# A minibinder for an AhpD family protein from Amycolatopsis xylanica

The target was an alkylhydroperoxidase AhpD family core domain-containing protein from Amycolatopsis xylanica: MNKRIQLTPGTPGPYKAMLALSAEVHSYAENAGLGKLTVELVKLRASQMNGCAFCLDMHSHETLKLGEDPRRIFVLDGWRETELFSDEERAALALTEEITRIGETQSVSDAVYAEATSVLTEDQYRAVAWLAVVINSFNRLAVTSHKPLPRKA

The starting design was a 69-residue minibinder: NLEKEIKKLLKIIDEDPEEYGHYMMQELDKVAAENKDAQKIALRWYNGEYKSYEEFKKEMEKVLKKNLQ

The predicted pose of the binder on its target:
Amino acid sequence: MNKRIQLTPGTPGPYKAMLALSAEVHSYAENAGLGKLTVELVKLRASQMNGCAFCLDMHSHETLKLGEDPRRIFVLDGWRETELFSDEERAALALTEEITRIGETQSVSDAVYAEATSVLTEDQYRAVAWLAVVINSFNRLAVTSHKPLPRKA
Amino acid sequence: NLEKEIKKLLKIIDEDPEEYGHYMMQELDKVAAENKDAQKIALRWYNGEYKSYEEFKKEMEKVLKKNLQ
């Protein structure tokens, strides 16, 4: 894979601001009572859909550290076909997928909105939406720049 | 703050840079955001210009020493 101009160590001001935003969004999600594993599923699912290998590698390690069941990661792409995900997690995943696809569909459907707001509190819904936007932004920086995975010694 | 971030980065390299590689890269990006010398080192690391973590560590230690004023 061709090396590219890097967008995180090469653009420190914008990246620092983005990290600060991410921290605020994670704090909001915690205060809203959104599950820690739900937060990581949002990040993993968006990263799968955007093909961000760096983000997948990072968030897989993070969620396993939080006690996630590896099986749930392995089957995440097929989450609708299993009972392994809670109502909260399923609502978050559905909403995240549509936010991630806005560039293709130009919409988040009324059906997904209605289901998300019926399961999530208003603050939890806000947290999921913001998390999805933030992770999509990180995905775009990494994929655009061919951000490398951590190297083996 | 910069001093603290560089020390955290160096500690990760000393402990297990392969196991904690994502944390190392995260700290490197933070340090690069705060210091131009560190940014140059980070860009070289991403370009594969260091032969080992020890070579990379020594370069970052120079930035730390320069900032202990």
């Amino acid at each position: 894979m061709n090396k590219r101009i890097q967008l995180t160590p090469g653009t420190p001001g914008p990246y620092k601001a983005m990290l600060a935003l991410s921290a605020e969004v994670h704090s909001y999600a915690e205060n809203a009572g959104l599950g820690k594993l739900t937060v990581e599923l949002v990040k993993l699912r968006a990263s799968q859909m955007n093909g961000c290998a760096f983000c997948l590698d990072m968030h897989s390690h993070e969620t396993l550290k939080l006690g996630e069941d590896p099986r749930r990661i392995f089957v995440l792409d097929g989450w609708r076909e299993t009972e392994l995900f809670s109502d909260e997690e399923r609502a978050a995943l559905a909403l995240t997928e549509e936010i991630t696809r806005i560039g293709e569909t130009q919409s988040v459907s009324d059906a997904v909105y209605a289901e998300a707001t019926s399961v999530l509190t208003e603050d939890q819904y806000r947290a999921v939406a913001w998390l999805a936007v933030v992770i999509n932004s990180f995905n775009r920086l990494a994929v655009t720049s061919h951000k490398p995975l951590p190297r083996k010694a | 703050n910069l001093e603290k971030e560089i020390k955290k980065l160096l500690k990760i390299i000393d402990e297990d840079p392969e196991e904690y590689g994502h944390y190392m890269m995260q700290e490197l990006d933070k340090v690069a955001a705060e210091n131009k010398d560190a940014q140059k080192i980070a860009l070289r690391w991403y370009n594969g210009e260091y032969k080992s973590y020890e070579e990379f560590k020594k370069e970052m230690e120079k930035v730390l020493k320069k900032n202990l004023q």

The site on the target combined two helical patches (P12, Y15 and K16; F54, D57, M58, H61, E62 and K65) with two loops rich in proline and basic residues (K3 to G10; K147 to A153). The binder's second helix lay across both patches, and its third faced the loops. Every structure and binding effect described here was computed, not measured.

## Round 1: Q26M/A33L/Y46F

Binder Q26 grazed target M58, A33 rested on target P12, and Y46 lay against target Q6, P9, K147 and P148. The three substitutions together were predicted to impair binding. No reliable pose emerged, leaving the cause unresolved, and the starting design remained the running best.

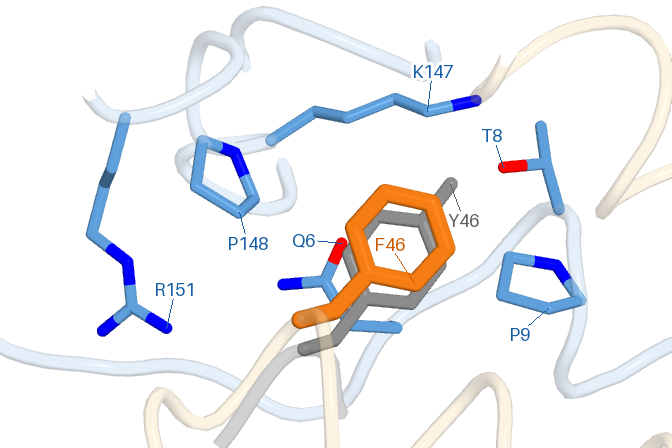
Y46F is shown near target Q6, P9, K147 and P148, with the old side chain gray, the new one orange and target residues blue. In every panel, a dashed line is a polar contact in that particular model; the discussion ignores those that don't recur across predictions.

## Round 2: Y23K/A33I/Y53W

Binder Y23 hydrogen-bonded to target E62 and K65, A33 touched target P12, and Y53 hydrogen-bonded to the backbone of target R151. Predicted affinity rose, and this variant became the running best. I33 packed on target Y15 and K16, W53 lay on target K152 and A153, and K23 made no lasting contact. Added nonpolar packing may have helped, though no one substitution can be credited.

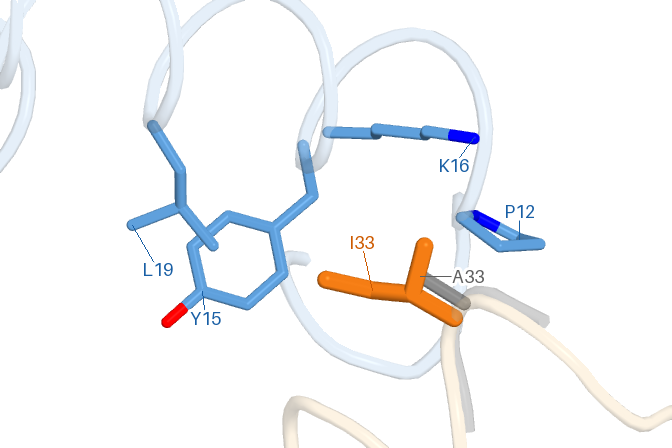
A33I is shown with target P12, Y15, K16 and L19.

## Round 3: Q26E/L43F

Binder Q26 brushed target M58 and E62, while L43 packed on target Q6, P9 and G10. The pair was computed to be unfavorable and was dropped. F43 reached the same partners as leucine, but E26 put a negative charge near target E62, suggesting repulsion as one cause.

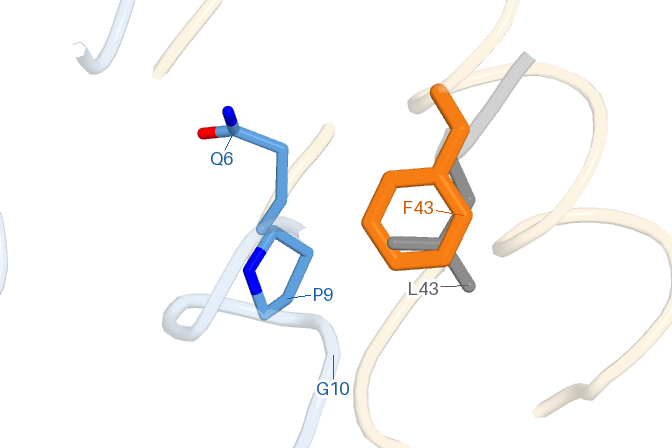
L43F is shown with target Q6, P9 and G10.

## Round 4: M25V/I33L/L43D

Binder M25 packed on target F54 and P150, I33 on Y15 and K16, and L43 on Q6, P9 and G10. This combination was predicted to be severely damaging and yielded no dependable pose. Three nonpolar contacts had been altered at once, and the aspartate may have been costly to bury.

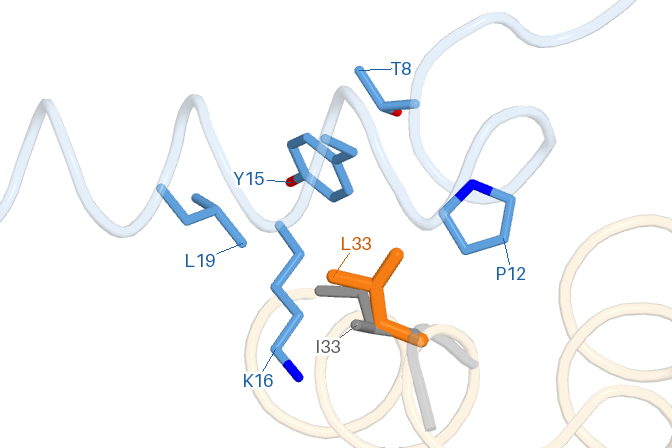
I33L, laid onto the earlier design's pose, is shown with target P12, Y15 and K16.

## Round 5: G21W/I33W/A42L

Binder G21 and A42 made only glancing contact with target P150 and P9, respectively, and I33 sat on target Y15 and K16. Predicted affinity fell sharply. The binder could not be placed with confidence, perhaps because three larger side chains crowded the interface.

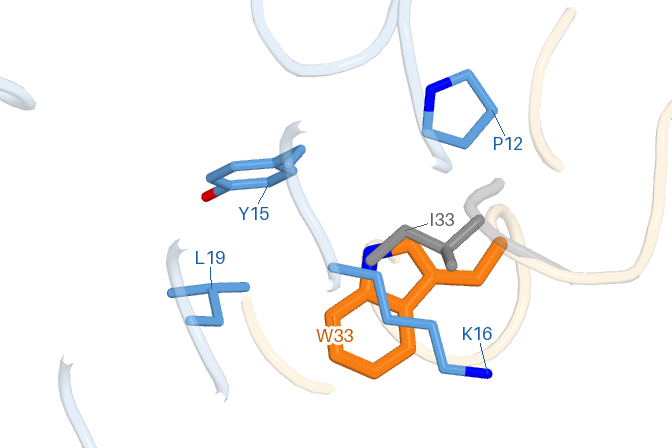
I33W is shown with target P12, Y15, K16 and L19.

## Round 6: K51M

Binder K51, in a loop, lay just within reach of target A153. Methionine there was predicted to destabilize the complex. It found no stable partner, and binder H22 exchanged its packing on target F54 for H61. The contacts offer no clear explanation.

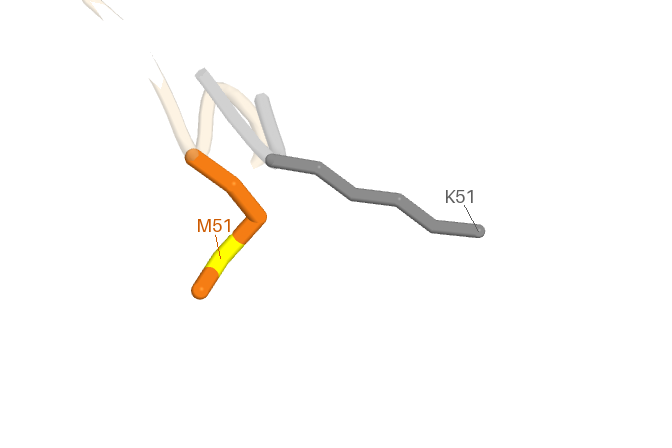
K51M is shown with no target residue close enough to be drawn.

## Round 7: H22D

Binder H22 packed on target F54, D57, M58 and P150, hydrogen-bonding to D57 and the M58 backbone. Aspartate was computed to be highly unfavorable. No convincing pose was found, but a carboxylate here would probably repel target D57 and lose hydration among the nonpolar neighbors.

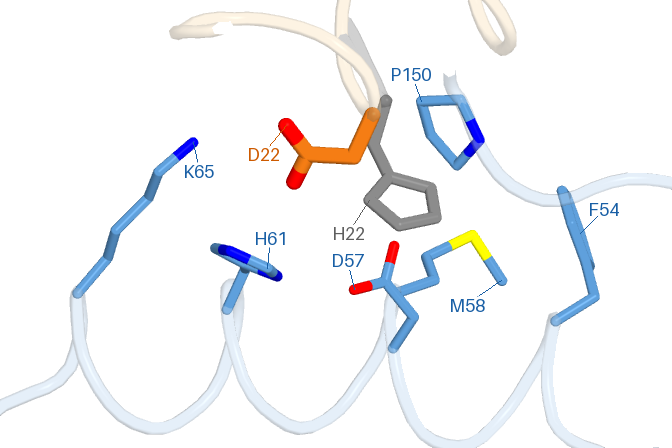
H22D is shown with target F54, D57, M58, H61 and P150.

## Round 8: E18F

Binder E18 packed against target K152 and formed a salt bridge with it. The substitution was predicted to impair binding. F18 kept the packing without the charge pairing, and binder L43 lost touch with target P9 and G10. An acidic side chain likely suits this basic stretch of the target better than an aromatic ring.

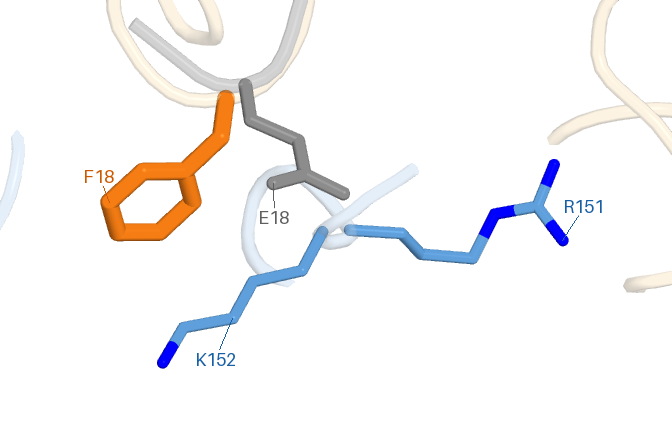
E18F is shown with target R151 and K152.

## Round 9: E34W/W45D

Binder E34 formed a salt bridge with target K16, while W45 packed on target R151 and hydrogen-bonded to it through the backbone. The pair was predicted to destabilize the complex greatly and left no credible pose. Losing the charge pair or the large aromatic side chain could have been responsible.

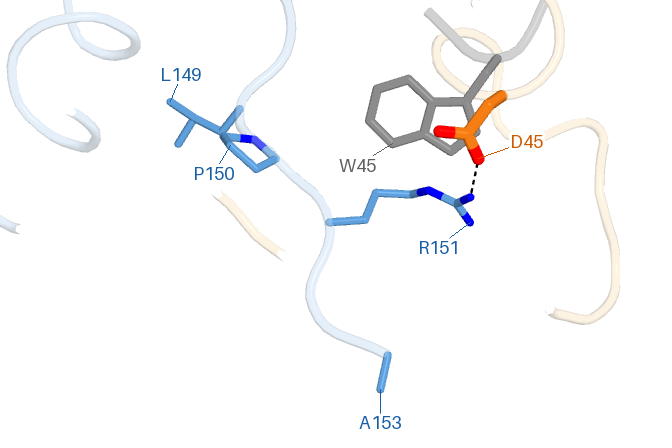
W45D is shown with target L149, P150, R151 and A153.

## Round 10: I33V

Binder I33 lay against target Y15 and K16. With valine, predicted affinity fell. V33 kept both partners and added target P12, while binder H22 lost its packing on target F54. Valine, one carbon smaller, may have filled the space less completely despite touching more residues.

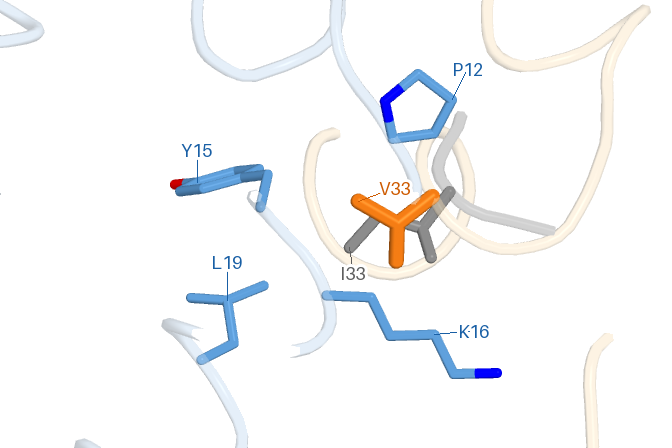
I33V is shown with target P12, Y15, K16 and L19.

## Round 11: H22A

Binder H22 still contacted target F54, D57, M58 and P150, with hydrogen bonds to D57 and M58. Alanine was predicted to be advantageous and entered the running best. A22 packed on F54, D57 and M58 and hydrogen-bonded to D57 through its backbone. Binder K23 gained a salt bridge with target E62, and binder E18 traded its salt bridge with target K152 for a hydrogen bond to that residue's backbone. A small, uncharged side chain probably let the helix settle closer.

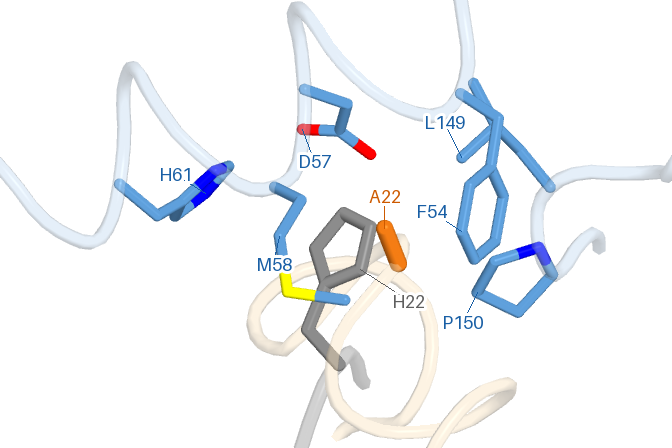
H22A is shown with target F54, D57, M58, H61 and P150.

## Round 12: E18I/D29I

Binder E18 contacted target R151 and the K152 backbone. Binder D29 hydrogen-bonded to target T8, packed on P9 and Y15, and formed a salt bridge with K147. The two isoleucines were predicted to be very damaging, and the pose became uncertain. Removing two acids that faced a basic loop was a plausible cause.

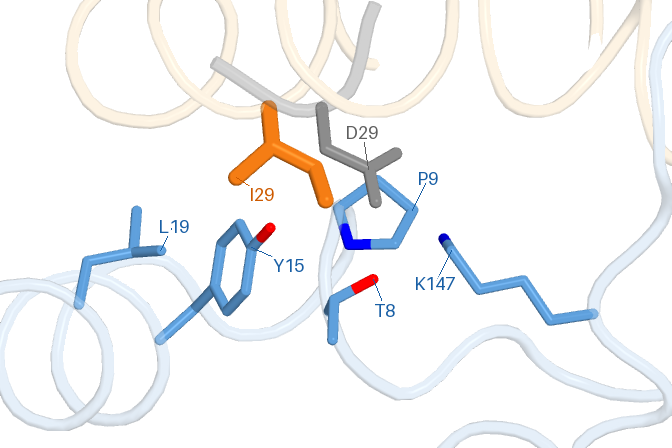
D29I, laid onto the earlier design's pose, is shown with target T8, P9, Y15 and K147.

## Round 13: E34D/L43F

Binder E34 now only skimmed target K16, and L43 packed on target P9. Together the substitutions were computed to be unfavorable. Yet D34 formed a salt bridge with K16, and F43 touched both P9 and G10, so the contacts do not account for the loss. F43 had also been part of the rejected pair in round 3, but was never tested alone.

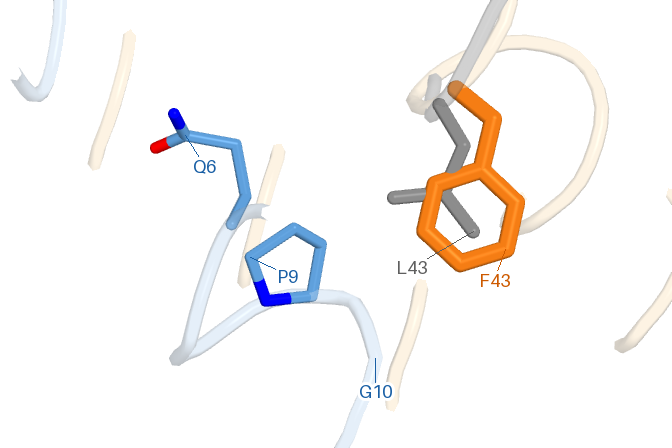
L43F is shown again with target Q6, P9 and G10.

## Round 14: G21N/Y46T

Binder G21 lay at the fringe of target D57, L149 and P150. Binder Y46 packed on target Q6, P9 and P148 and hydrogen-bonded to K147. Predicted affinity dropped steeply, with no trustworthy pose. Threonine was presumably too short to bridge the two target loops, and asparagine may have strained the binder loop at the glycine position.

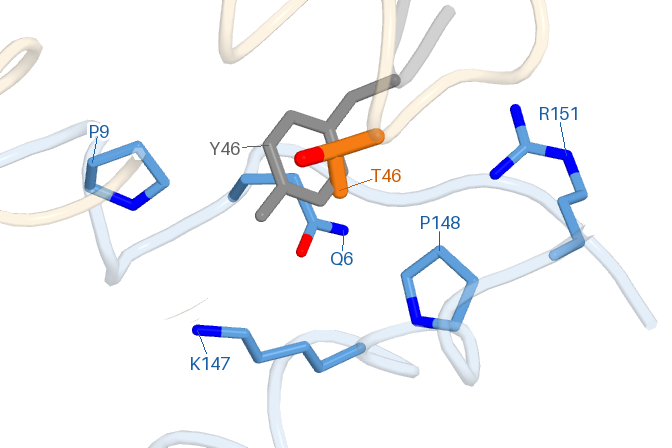
Y46T is shown with target Q6, P9, K147 and P148.

## Round 15: A32P

Binder A32, in the second helix, rested on target P9. Proline was predicted to impair binding severely. No well-defined complex resulted. Because proline lacks the amide hydrogen needed for helical hydrogen bonding, it probably distorted the helix that carried much of the interface.

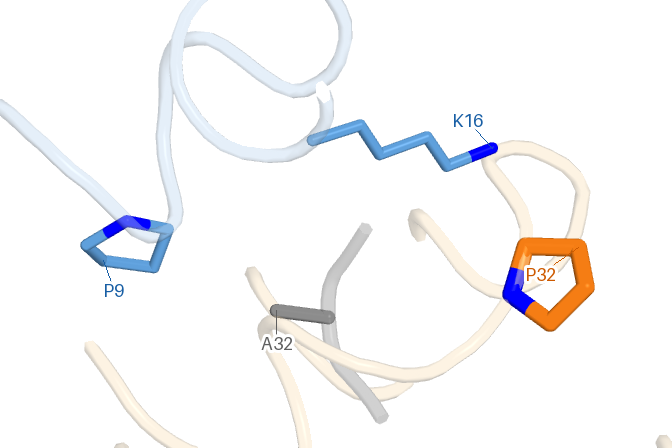
A32P, laid onto the earlier design's pose, is shown with target P9 and K16.

## Round 16: G21I/A22M

Binder G21 lightly touched target D57, L149 and P150, and A22 fitted against target F54, D57 and M58. The pair was computed to be strongly unfavorable. I21 reached target P150, R151 and K152, and M22 added P150. However, the backbone hydrogen bond to target D57 disappeared, as did the salt bridge from binder K23 to target E62. The added bulk may have pushed the helix outward.

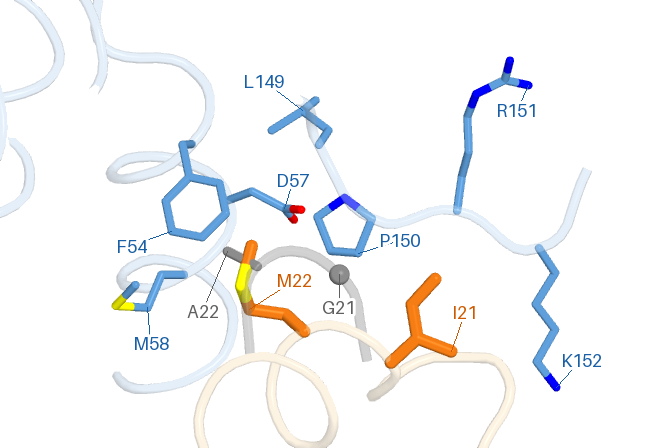
G21I and A22M are shown with target F54, D57, M58, P150, R151 and K152.

## Round 17: E27L/Q39M

Binder E27 had no persistent target contact, and Q39 hydrogen-bonded to the backbone of target P9. These substitutions were predicted to improve binding and were kept. M39 packed on target P9 and P12, L27 stayed clear of the target, and binder D16 gained a salt bridge with target K152. Methionine plausibly suited the nonpolar proline rings, although an indirect effect of L27 cannot be excluded.

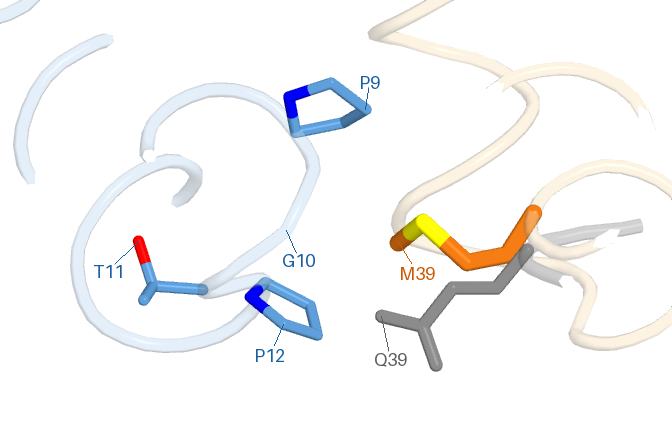
Q39M is shown with target P9, G10, T11 and P12.

## The final design

The best design overall carried H22A/Y23K/E27L/A33I/Q39M/Y53W. Its predicted binding was far better than that of the starting design, and its interface was modelled with confidence.

Its sequence was: NLEKEIKKLLKIIDEDPEEYGAKMMQLLDKVAIENKDAMKIALRWYNGEYKSWEEFKKEMEKVLKKNLQ

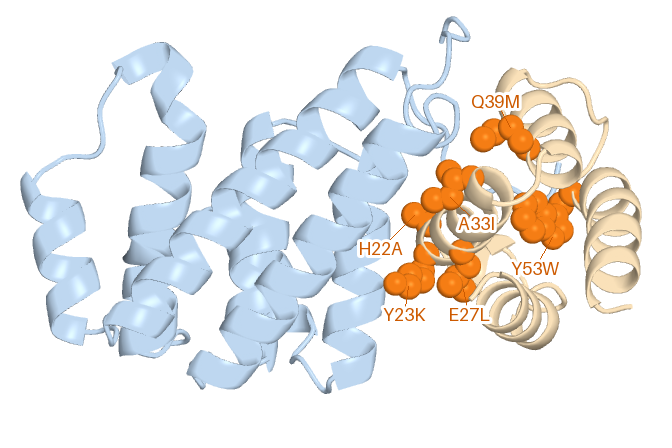
The final complex is shown with the target pale blue, the binder pale orange and the side chains that differ from the start as orange spheres.

## What the target wants from a binder

The predictions favor a close-fitting, unbroken helix. Against target F54, D57 and M58, they favor alanine at binder position 22, with glycine retained at 21 and M25 covering target F54 and P150. At binder position 33, facing target P12, Y15 and K16, they favor isoleucine over valine. Binder A32, M39 and Y46 supplied the packing around target P9, and W53 lay against target K152.

The favored design also matched the target's charges: binder D16 and E18 faced target K152, D29 paired with target K147, E34 with target K16, and K23 with target E62. Many of these preferences rest on combined substitutions and are correspondingly less certain.

The predictions argue against aspartate at binder position 22, phenylalanine at 18, proline at 32 and methionine at 51. More tentatively, they disfavor bulk at 21 and 22, an acid near target E62, leucine or tryptophan at 33, and the replacement of binder D29, L43, W45 or Y46. In these models, touching more target residues did not by itself make a design better.